The target is a nucleotide kinase: MLFDDIEAIEVIARSMTREQFKGYCLGNILKYRLRAGKKSELAFLEKDMAKAGFYGELFEKHKDKCYA

The starting antibody Fv, numbered sequentially along each chain, is: VH: QVQLQHSGGGLEQPGGSLRISCAASGFEVIMFAMSWVRQAPGKGLQWVSTIVDVGGETHYADSVRGRFTVSRDTSKNMVYLQMNSLRVEDTALYYCVKLGVGSMFWGQGTLVTVSS VL: DIQMTQSPATLSVSPGETVTLSCRASQSVGSFLAWYRHKAGQAPMILVSGASNRASGAPARFSGSGYGTEFTLTITSLQSEDFAVYYCLQTDSFPWTFGQGTKVEVK

Computed backbone of the complex, before any changes:
């Protein structure tokens, strides 16, 4: 029951050092930035900027849960 | 706690140059898009530029493209705006802004005055 | 560039009233529309993102709606701190553009 109440992202953070978790979050940020493409005139590209911001928020929210 | 500390504002002549800076603490600038927004005296808010998180792609308002350059130093956790070929209409309070979904933080701004 | 037009320019109201502010885009911005409250001497505060998602830390009395070109911000039971200037911002495409603002002032 307690294990089932823990979000997957919290399990990921707790399984890593802060530097490892930073790398995980940066990798996802990079993924969404690359999906955003090259030109600002394409409307859907800015949606991926918002998704990148989401992973930045996840890092800041969970960084202190890392074991080291 | 999140803080954005501005520096580098001041008075310049038209055609001159100025670099303004934003020192971030409480978060890592590489994790978030960072923007500059300005407000001229008696006017509304105007977006100026954005530097995207990882990879650092940059975007500019038409009125500043080719004259302003946004950059960052992720090792020092700094964001910069290099302003060249300044014009009187660039006079404004310049805000550094941390962008994120569901959250954002604005610094208190730094004043740039362009007059002869 | 996408022009954002806000109305009314000024709204004079009393505390406790419910008000509705409007923002119109010159072309569709989908749901990529944010609302800000800006009190003099303070940094702007985000209220709504994605047209209808109340931002973290924004009071529950704020709600946004709209899609495409027409957007509204509703403030129920207006409080003293709500007398300020309100801006909409489109983030659908660069260059990002603010509306000119709506000033909400005490009657």
């Amino acid at each position: 029951m307690l294990f089932d109440d823990i979000e997957a992202i919290e399990v990921i953070a707790r399984s890593m050092t802060r530097e490892q978790f930073k790398g995980y979050c940066l990798g996802n940020i990079l993924k969404y930035r690359l999906r955003a493409g090259k030109k600002s005139e394409l409307a859907f590209l800015e949606k991926d900027m918002a998704k990148a911001g989401f992973y930045g928020e996840l890092f800041e929210k969970h960084k202190d849960k890392c074991y080291a | 706690q999140v803080q954005l500390q501005h520096s580098g504002g001041g008075l310049e002549q038209p055609g001159g140059s100025l670099r303004i800076s934003c020192a971030a603490s409480g978060f890592e600038v590489i994790m978030f898009a960072m923007s500059w927004v300005r407000q001229a005296p008696g006017k509304g808010l105007q977006w100026v530029s954005t530097i995207v998180d990882v990879g650092g792609e940059t975007h500019y308002a038409d009125s500043v493209r080719g004259r302003f350059t946004v950059s960052r130093d992720t090792s020092k956790n700094m964001v910069y705006l290099q302003m060249n070929s300044l014009r009187v209409e660039d006079t404004a309070l310049y805000y550094c802004v941390k962008l994120g979904v569901g959250s954002m933080f604005w610094g208190q701004g730094t004043l740039v005055t362009v007059s002869s | 560039d996408i022009q954002m037009t806000q109305s009314p320019a000024t709204l004079s109201v009393s505390p406790g009233e419910t008000v509705t502010l409007s923002c119109r885009a010159s072309q569709s911005v989908g749901s990529f529309l944010a609302w800000y409250r800006h009190k003099a001497g303070q940094a702007p505060m985000i209220l709504v993102s994605g047209a209808s998602n109340r931002a973290s830390g924004a009071p529950a009395r704020f709600s946004g709606s709209g899609y495409g070109t027409e957007f509204t911000l509703t403030i129920t039971s207006l409080q003293s701190e709500d007398f300020a200037v309100y801006y909409c911002l489109q983030t659908d495409s660069f260059p990002w553009t603010f509306g000119q603002g709506t000033k909400v002032e005490v009657k």

None of these binders has been made or tested, so every structure and binding effect here is a prediction.

Round 1 swaps H:G102F and L:V29I (H: is the heavy chain, L: the light chain, and target residues have no prefix). Computed against the starting design, the pair is flat for binding. H:F102 reaches F54 where glycine had no stable contact, but H:V101 loses A50, so gain and loss may cancel. Neither residue at L:29 engages the target. The start remains the running best.

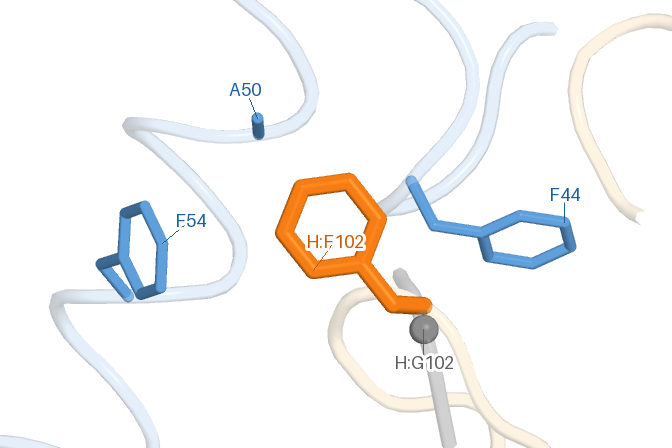
H:G102F near target F44, A50 and F54, with the old side chain gray, the new one orange and the target's residues blue. Throughout, dashed lines are the polar contacts of just the one model drawn; the text goes by what most predictions agree on, which may be fewer bonds.

In round 2, predicted binding strength for the H:E28L, L:S93V and L:F94R variant is lower than for the running best. The variant has no reliably modelled complex, so only the old contacts offer clues. H:E28 forms a salt bridge with K22, which leucine cannot do, while both light-chain residues only graze S40. The missing charge is a plausible cause.

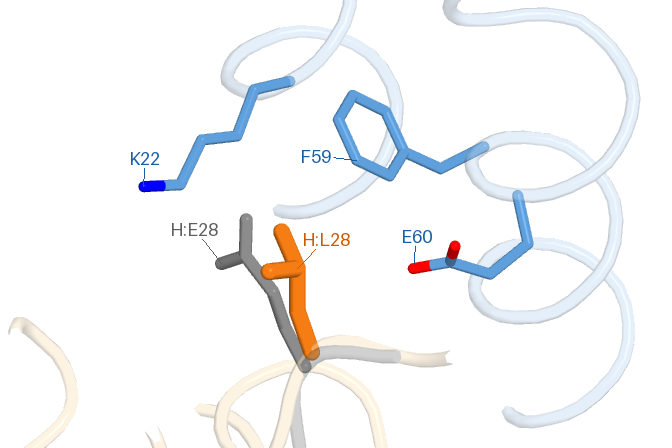
H:E28L with target K22, F59 and E60.

Round 3 brings H:F27R, L:D92E and L:S93V, predicted to be far looser than the running best. H:F27 originally rests against E60, and the light-chain pair merely brushes A43 and S40. Arginine might look like a natural partner for E60, but the ring may also support its own loop. The variant's placement is too uncertain to tell.

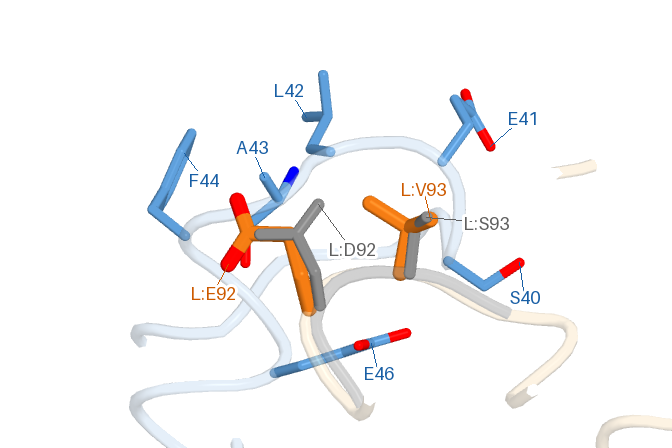
L:D92E and L:S93V beside target S40, A43 and E46.

If H:D53E, L:D92G and L:F94Y are introduced, as in round 4, the expected verdict is no change. The longer H:E53 keeps I29 and adds a salt bridge to R33. The binder shifts, bringing L:S31 to E46 and L:F32 to M49 while H:V101 leaves A50. The new contacts bring no net benefit, and the swaps are dropped.

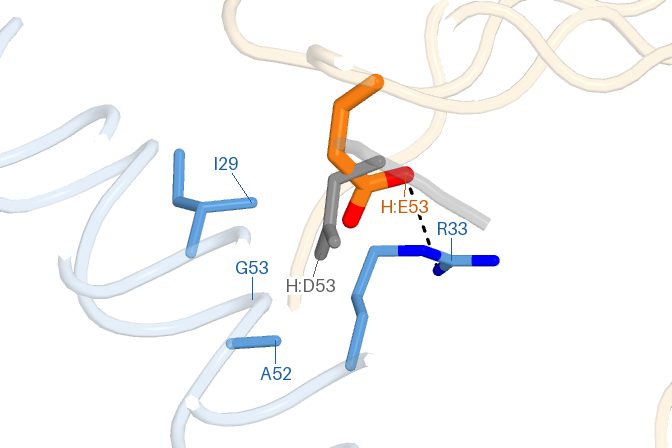
H:D53E among target I29, R33, A52 and G53.

Round 5 computes H:G26Y, H:F27D and H:G55R against the running best, and the outcome is strongly negative for binding. No dependable binding mode emerges. In the old arrangement, H:D27 would sit by E60 and H:R55 by R33, both pairings of like charges. Replacing two glycines could also strain the loops.

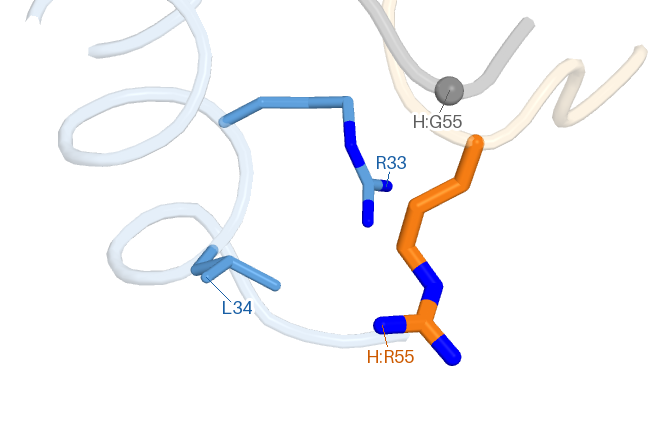
H:G55R next to target R33 and L34.

For round 6's H:D53Q, H:G102F and L:D92A variant, modelled binding strength is higher than for the running best. H:Q53 keeps I29 and now lies against R33, with a backbone hydrogen bond to it. H:F102 again meets F54, and L:A92 gives up a faint touch on A43. As the binder shifts, L:S31 hydrogen-bonds to E46 and L:F32 gains L42, while H:V54 loses L30 and H:V101 loses A50.

H:G102F was also part of a flat round, so the benefit may depend on the combination. All three swaps carry forward.

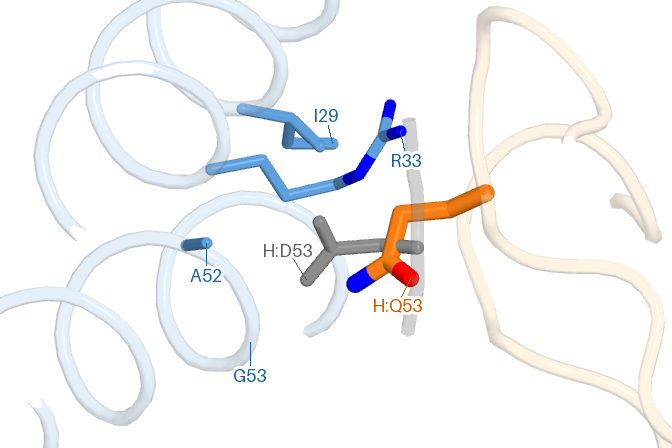
H:D53Q with target I29, R33, A52 and G53.

Round 7's H:M31I and L:F32L are flagged by the prediction as probably looser than the running best. H:I31 retains L26, G56 and F59 but misses K22, which the longer methionine reaches. L:F32 spans L42, L45, E46 and M49, whereas leucine keeps only E46. Nearby, H:E28 leans onto K22 but lets go of F59 and E60. Reduced coverage on either chain could explain the drop.

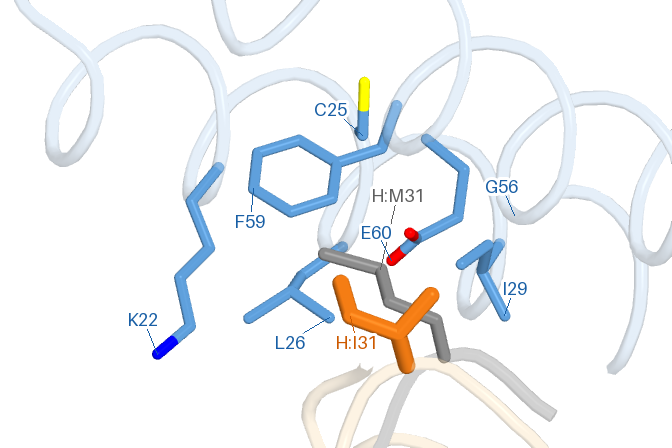
H:M31I facing target K22, L26, G56 and F59.

With H:F32N and L:F32L in round 8, the predicted verdict is impairment, and the binder cannot be placed with confidence. The H:F32 ring covers G56, E57 and E60. A glycine leaves a shallow, open patch on a helix, which a flat ring probably fills better than a small amide. However, L:F32L also appeared in the previous loss, so the blame may be shared.

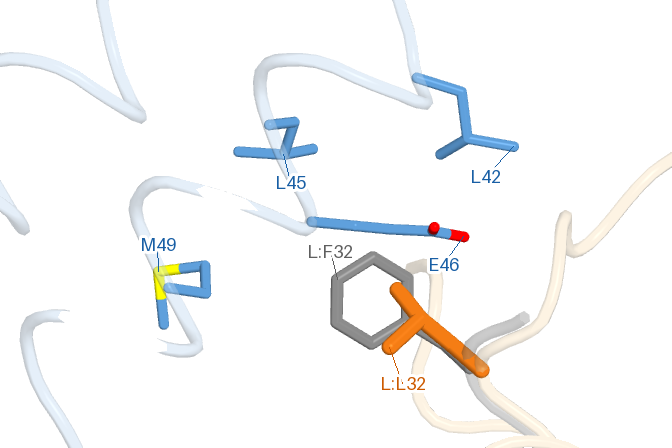
L:F32L beside target L42, L45, E46 and M49.

Round 9 combines H:V52E, H:V54F, H:E57F and L:S31K. Computed against the running best, the set is positive for binding. The salt bridge to R33 moves from H:57 to H:E52, and H:F57 now lies against that arginine, whose flat, charged end suits aromatic partners. H:F54 trades valine's contact with I29 for the hydrophobic pair L26 and L30.

H:Q53 stops leaning on R33 and hydrogen-bonds to the backbone of A52. L:K31 keeps only the backbone hydrogen bond to E46, with no salt bridge. The rebuilt CDR-H2 seems the likeliest source of the gain, and all four swaps are kept.

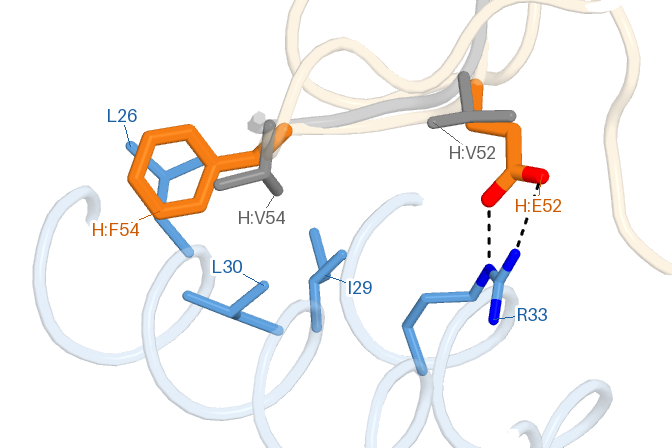
H:V54F and H:V52E with target L26, I29, L30 and R33.

In round 10, binding for the H:E28P, H:F32L, H:F57S and L:G30L variant is predicted to be far weaker than for the running best. Its geometry is unresolved, but much is removed: the acid that now bridges both R18 and K22, the ring over G56, and the ring against R33. L:G30 only skims L42 and E46, so the heavy-chain swaps are the more obvious suspects.

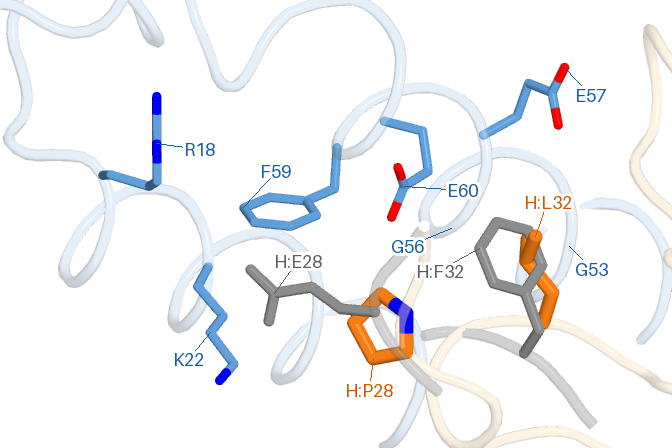
H:F32L and H:E28P near target R18, K22, G56, E57 and E60.

Round 11 tries H:M104E and L:F32G, which are modelled as probably tighter than the running best. Neither residue at H:104 holds a stable target contact. L:F32 by now touches only E46, so it may have become dispensable, and glycine hardly reaches that residue. H:F102 picks up E57, but the contacts do not really explain the gain. Both swaps carry forward.

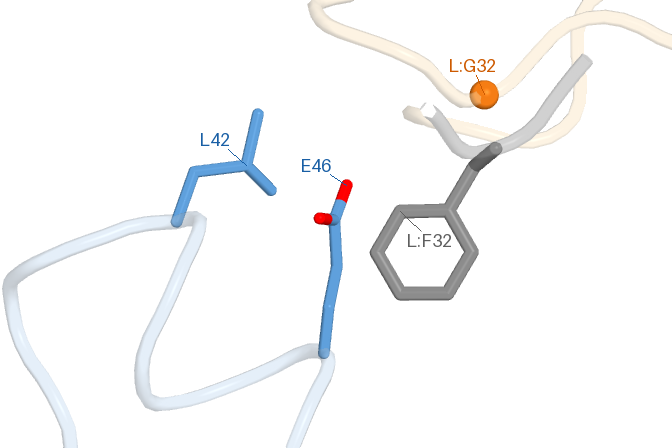
L:F32G beside target L42 and E46.

If H:F27L, H:F54Q and H:F57Y go in, as in round 12, binding is expected to suffer. H:L27 still meets E60, and H:Y57 still meets R33. H:Q54 hydrogen-bonds to the backbone of L26 and L30 but loses the ring's packing against L30, plausibly a poor trade on a greasy patch. Elsewhere, H:K98 gains a salt bridge to E57, while H:E52 and H:V101 lose packing against R33 and E57, respectively.

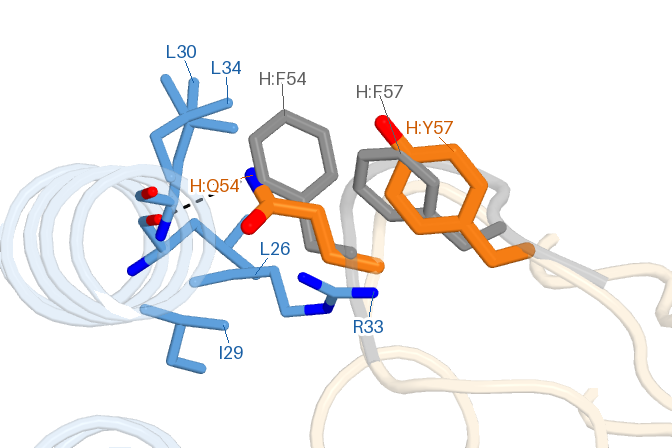
H:F54Q and H:F57Y with target L26, L30 and R33.

Round 13 computes H:F32W, H:F57D and H:G100L against the running best, with a strongly negative result for binding. There is no trustworthy complex to inspect. H:F32 and H:G100 both border E57, so enlarging them may crowd that helix. Aspartate at H:57 also removes the ring from R33, which already has an acidic partner.

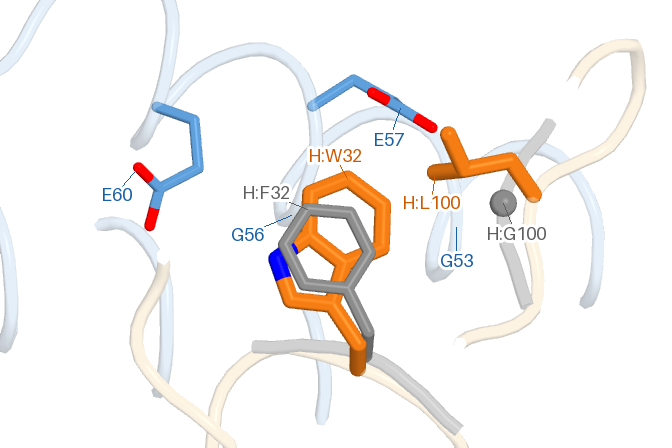
H:F32W and H:G100L facing target G53, G56, E57 and E60.

For round 14's H:F27Y, H:F57W, H:G100A and H:V101S variant, computed binding strength is lower than for the running best. H:Y27 keeps E60, and H:W57 extends from R33 to L30 and L34. H:A100 still only grazes E57. H:S101 retains the backbone hydrogen bond to E57 but loses valine's close fit against G53 and E57, which may outweigh anything the tryptophan adds.

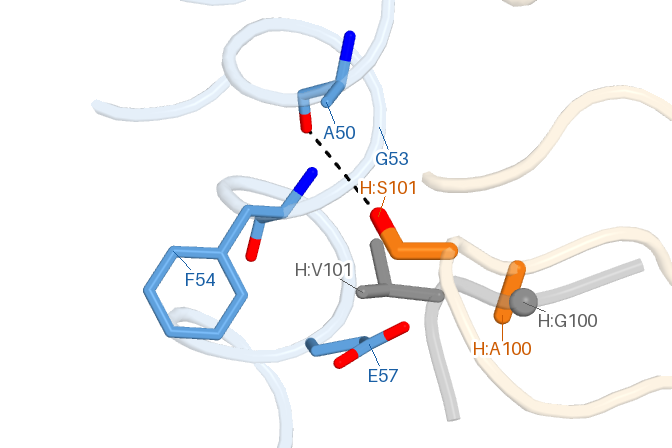
H:V101S and H:G100A near target A50, G53, F54 and E57.

Round 15's H:E28V, H:F32I and H:G100D are flagged in the modelling as probably much looser than the running best, with no convincing placement on the target. Valine cannot pair with R18 and K22, isoleucine lacks the flat face that covers G56, and aspartate would bring a negative charge close to E57. Any of these could contribute.

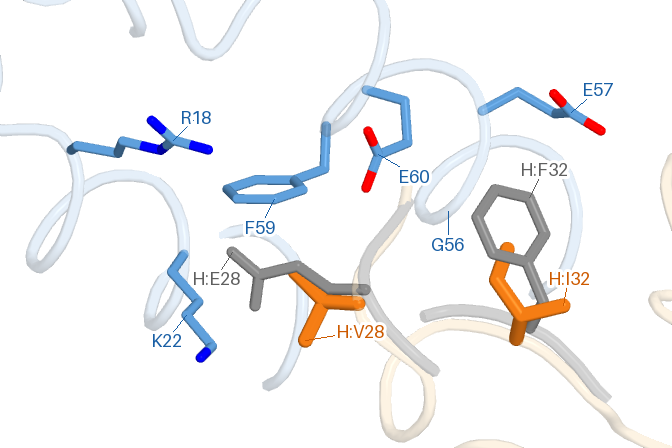
H:E28V and H:F32I with target R18, K22, G56, E57 and E60.

With H:F54Y and H:G100A in round 16, the predicted verdict is impairment. Tyrosine touches L26 and L30 just as phenylalanine does, and alanine stays at the edge of E57, but H:V101 loses its packing there. The added methyl may disturb CDR-H3, or the hydroxyl may sit poorly among leucines.

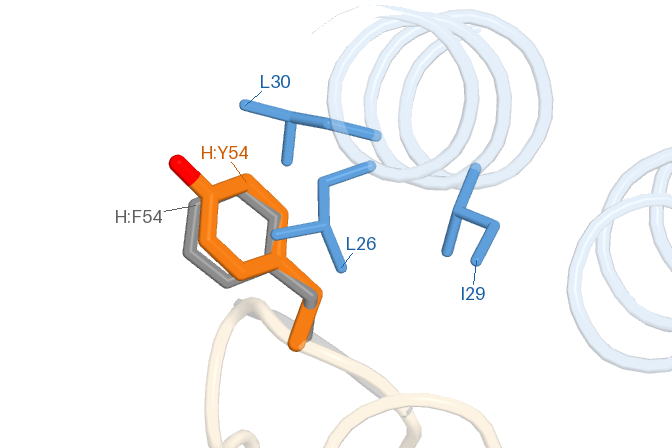
H:F54Y against target L26, I29 and L30.

The overall best is the round 11 design: VH: QVQLQHSGGGLEQPGGSLRISCAASGFEVIMFAMSWVRQAPGKGLQWVSTIEQFGGFTHYADSVRGRFTVSRDTSKNMVYLQMNSLRVEDTALYYCVKLGVFSEFWGQGTLVTVSS VL: DIQMTQSPATLSVSPGETVTLSCRASQSVGKGLAWYRHKAGQAPMILVSGASNRASGAPARFSGSGYGTEFTLTITSLQSEDFAVYYCLQTASFPWTFGQGTKVEVK

It carries H:V52E, H:D53Q, H:V54F, H:E57F, H:G102F, H:M104E, L:S31K, L:F32G and L:D92A. It is predicted to bind far better than the start, with moderate confidence in the modelled interface.

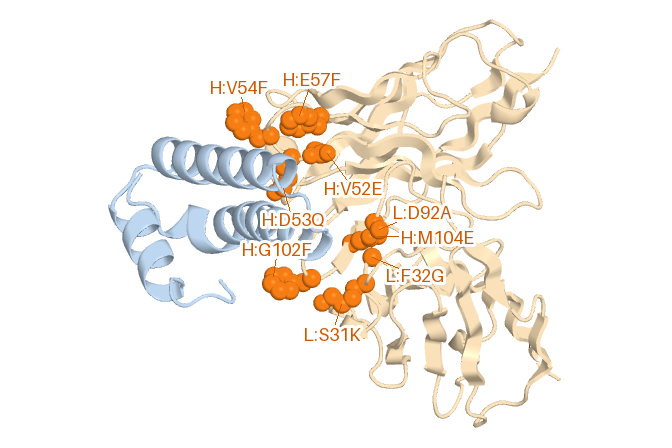
The final complex, with the target pale blue, the binder pale orange and the side chains that differ from the start as orange spheres.

The predictions favor an interface carried by the heavy chain, though every swap came with others, so preferences at single positions are inferences. In CDR-H1, they favor the starting residues: H:F27 against E60, an acid at H:28 for R18 and K22, hydrophobic H:I30 and H:M31 on L26, and H:F32 over G56.

In CDR-H2, they favor an acid at H:52 and a phenyl ring at H:57 around R33, glutamine at H:53 by I29 and A52, and phenylalanine at H:54 on L26 and L30. In CDR-H3, they favor glycine at H:100, followed by hydrophobic H:V101 and H:F102 against G53, F54 and E57.

The predictions argue against putting a charge at H:27, replacing H:E28 or H:F32, adding a side chain at H:100, or making H:54 or H:101 more polar.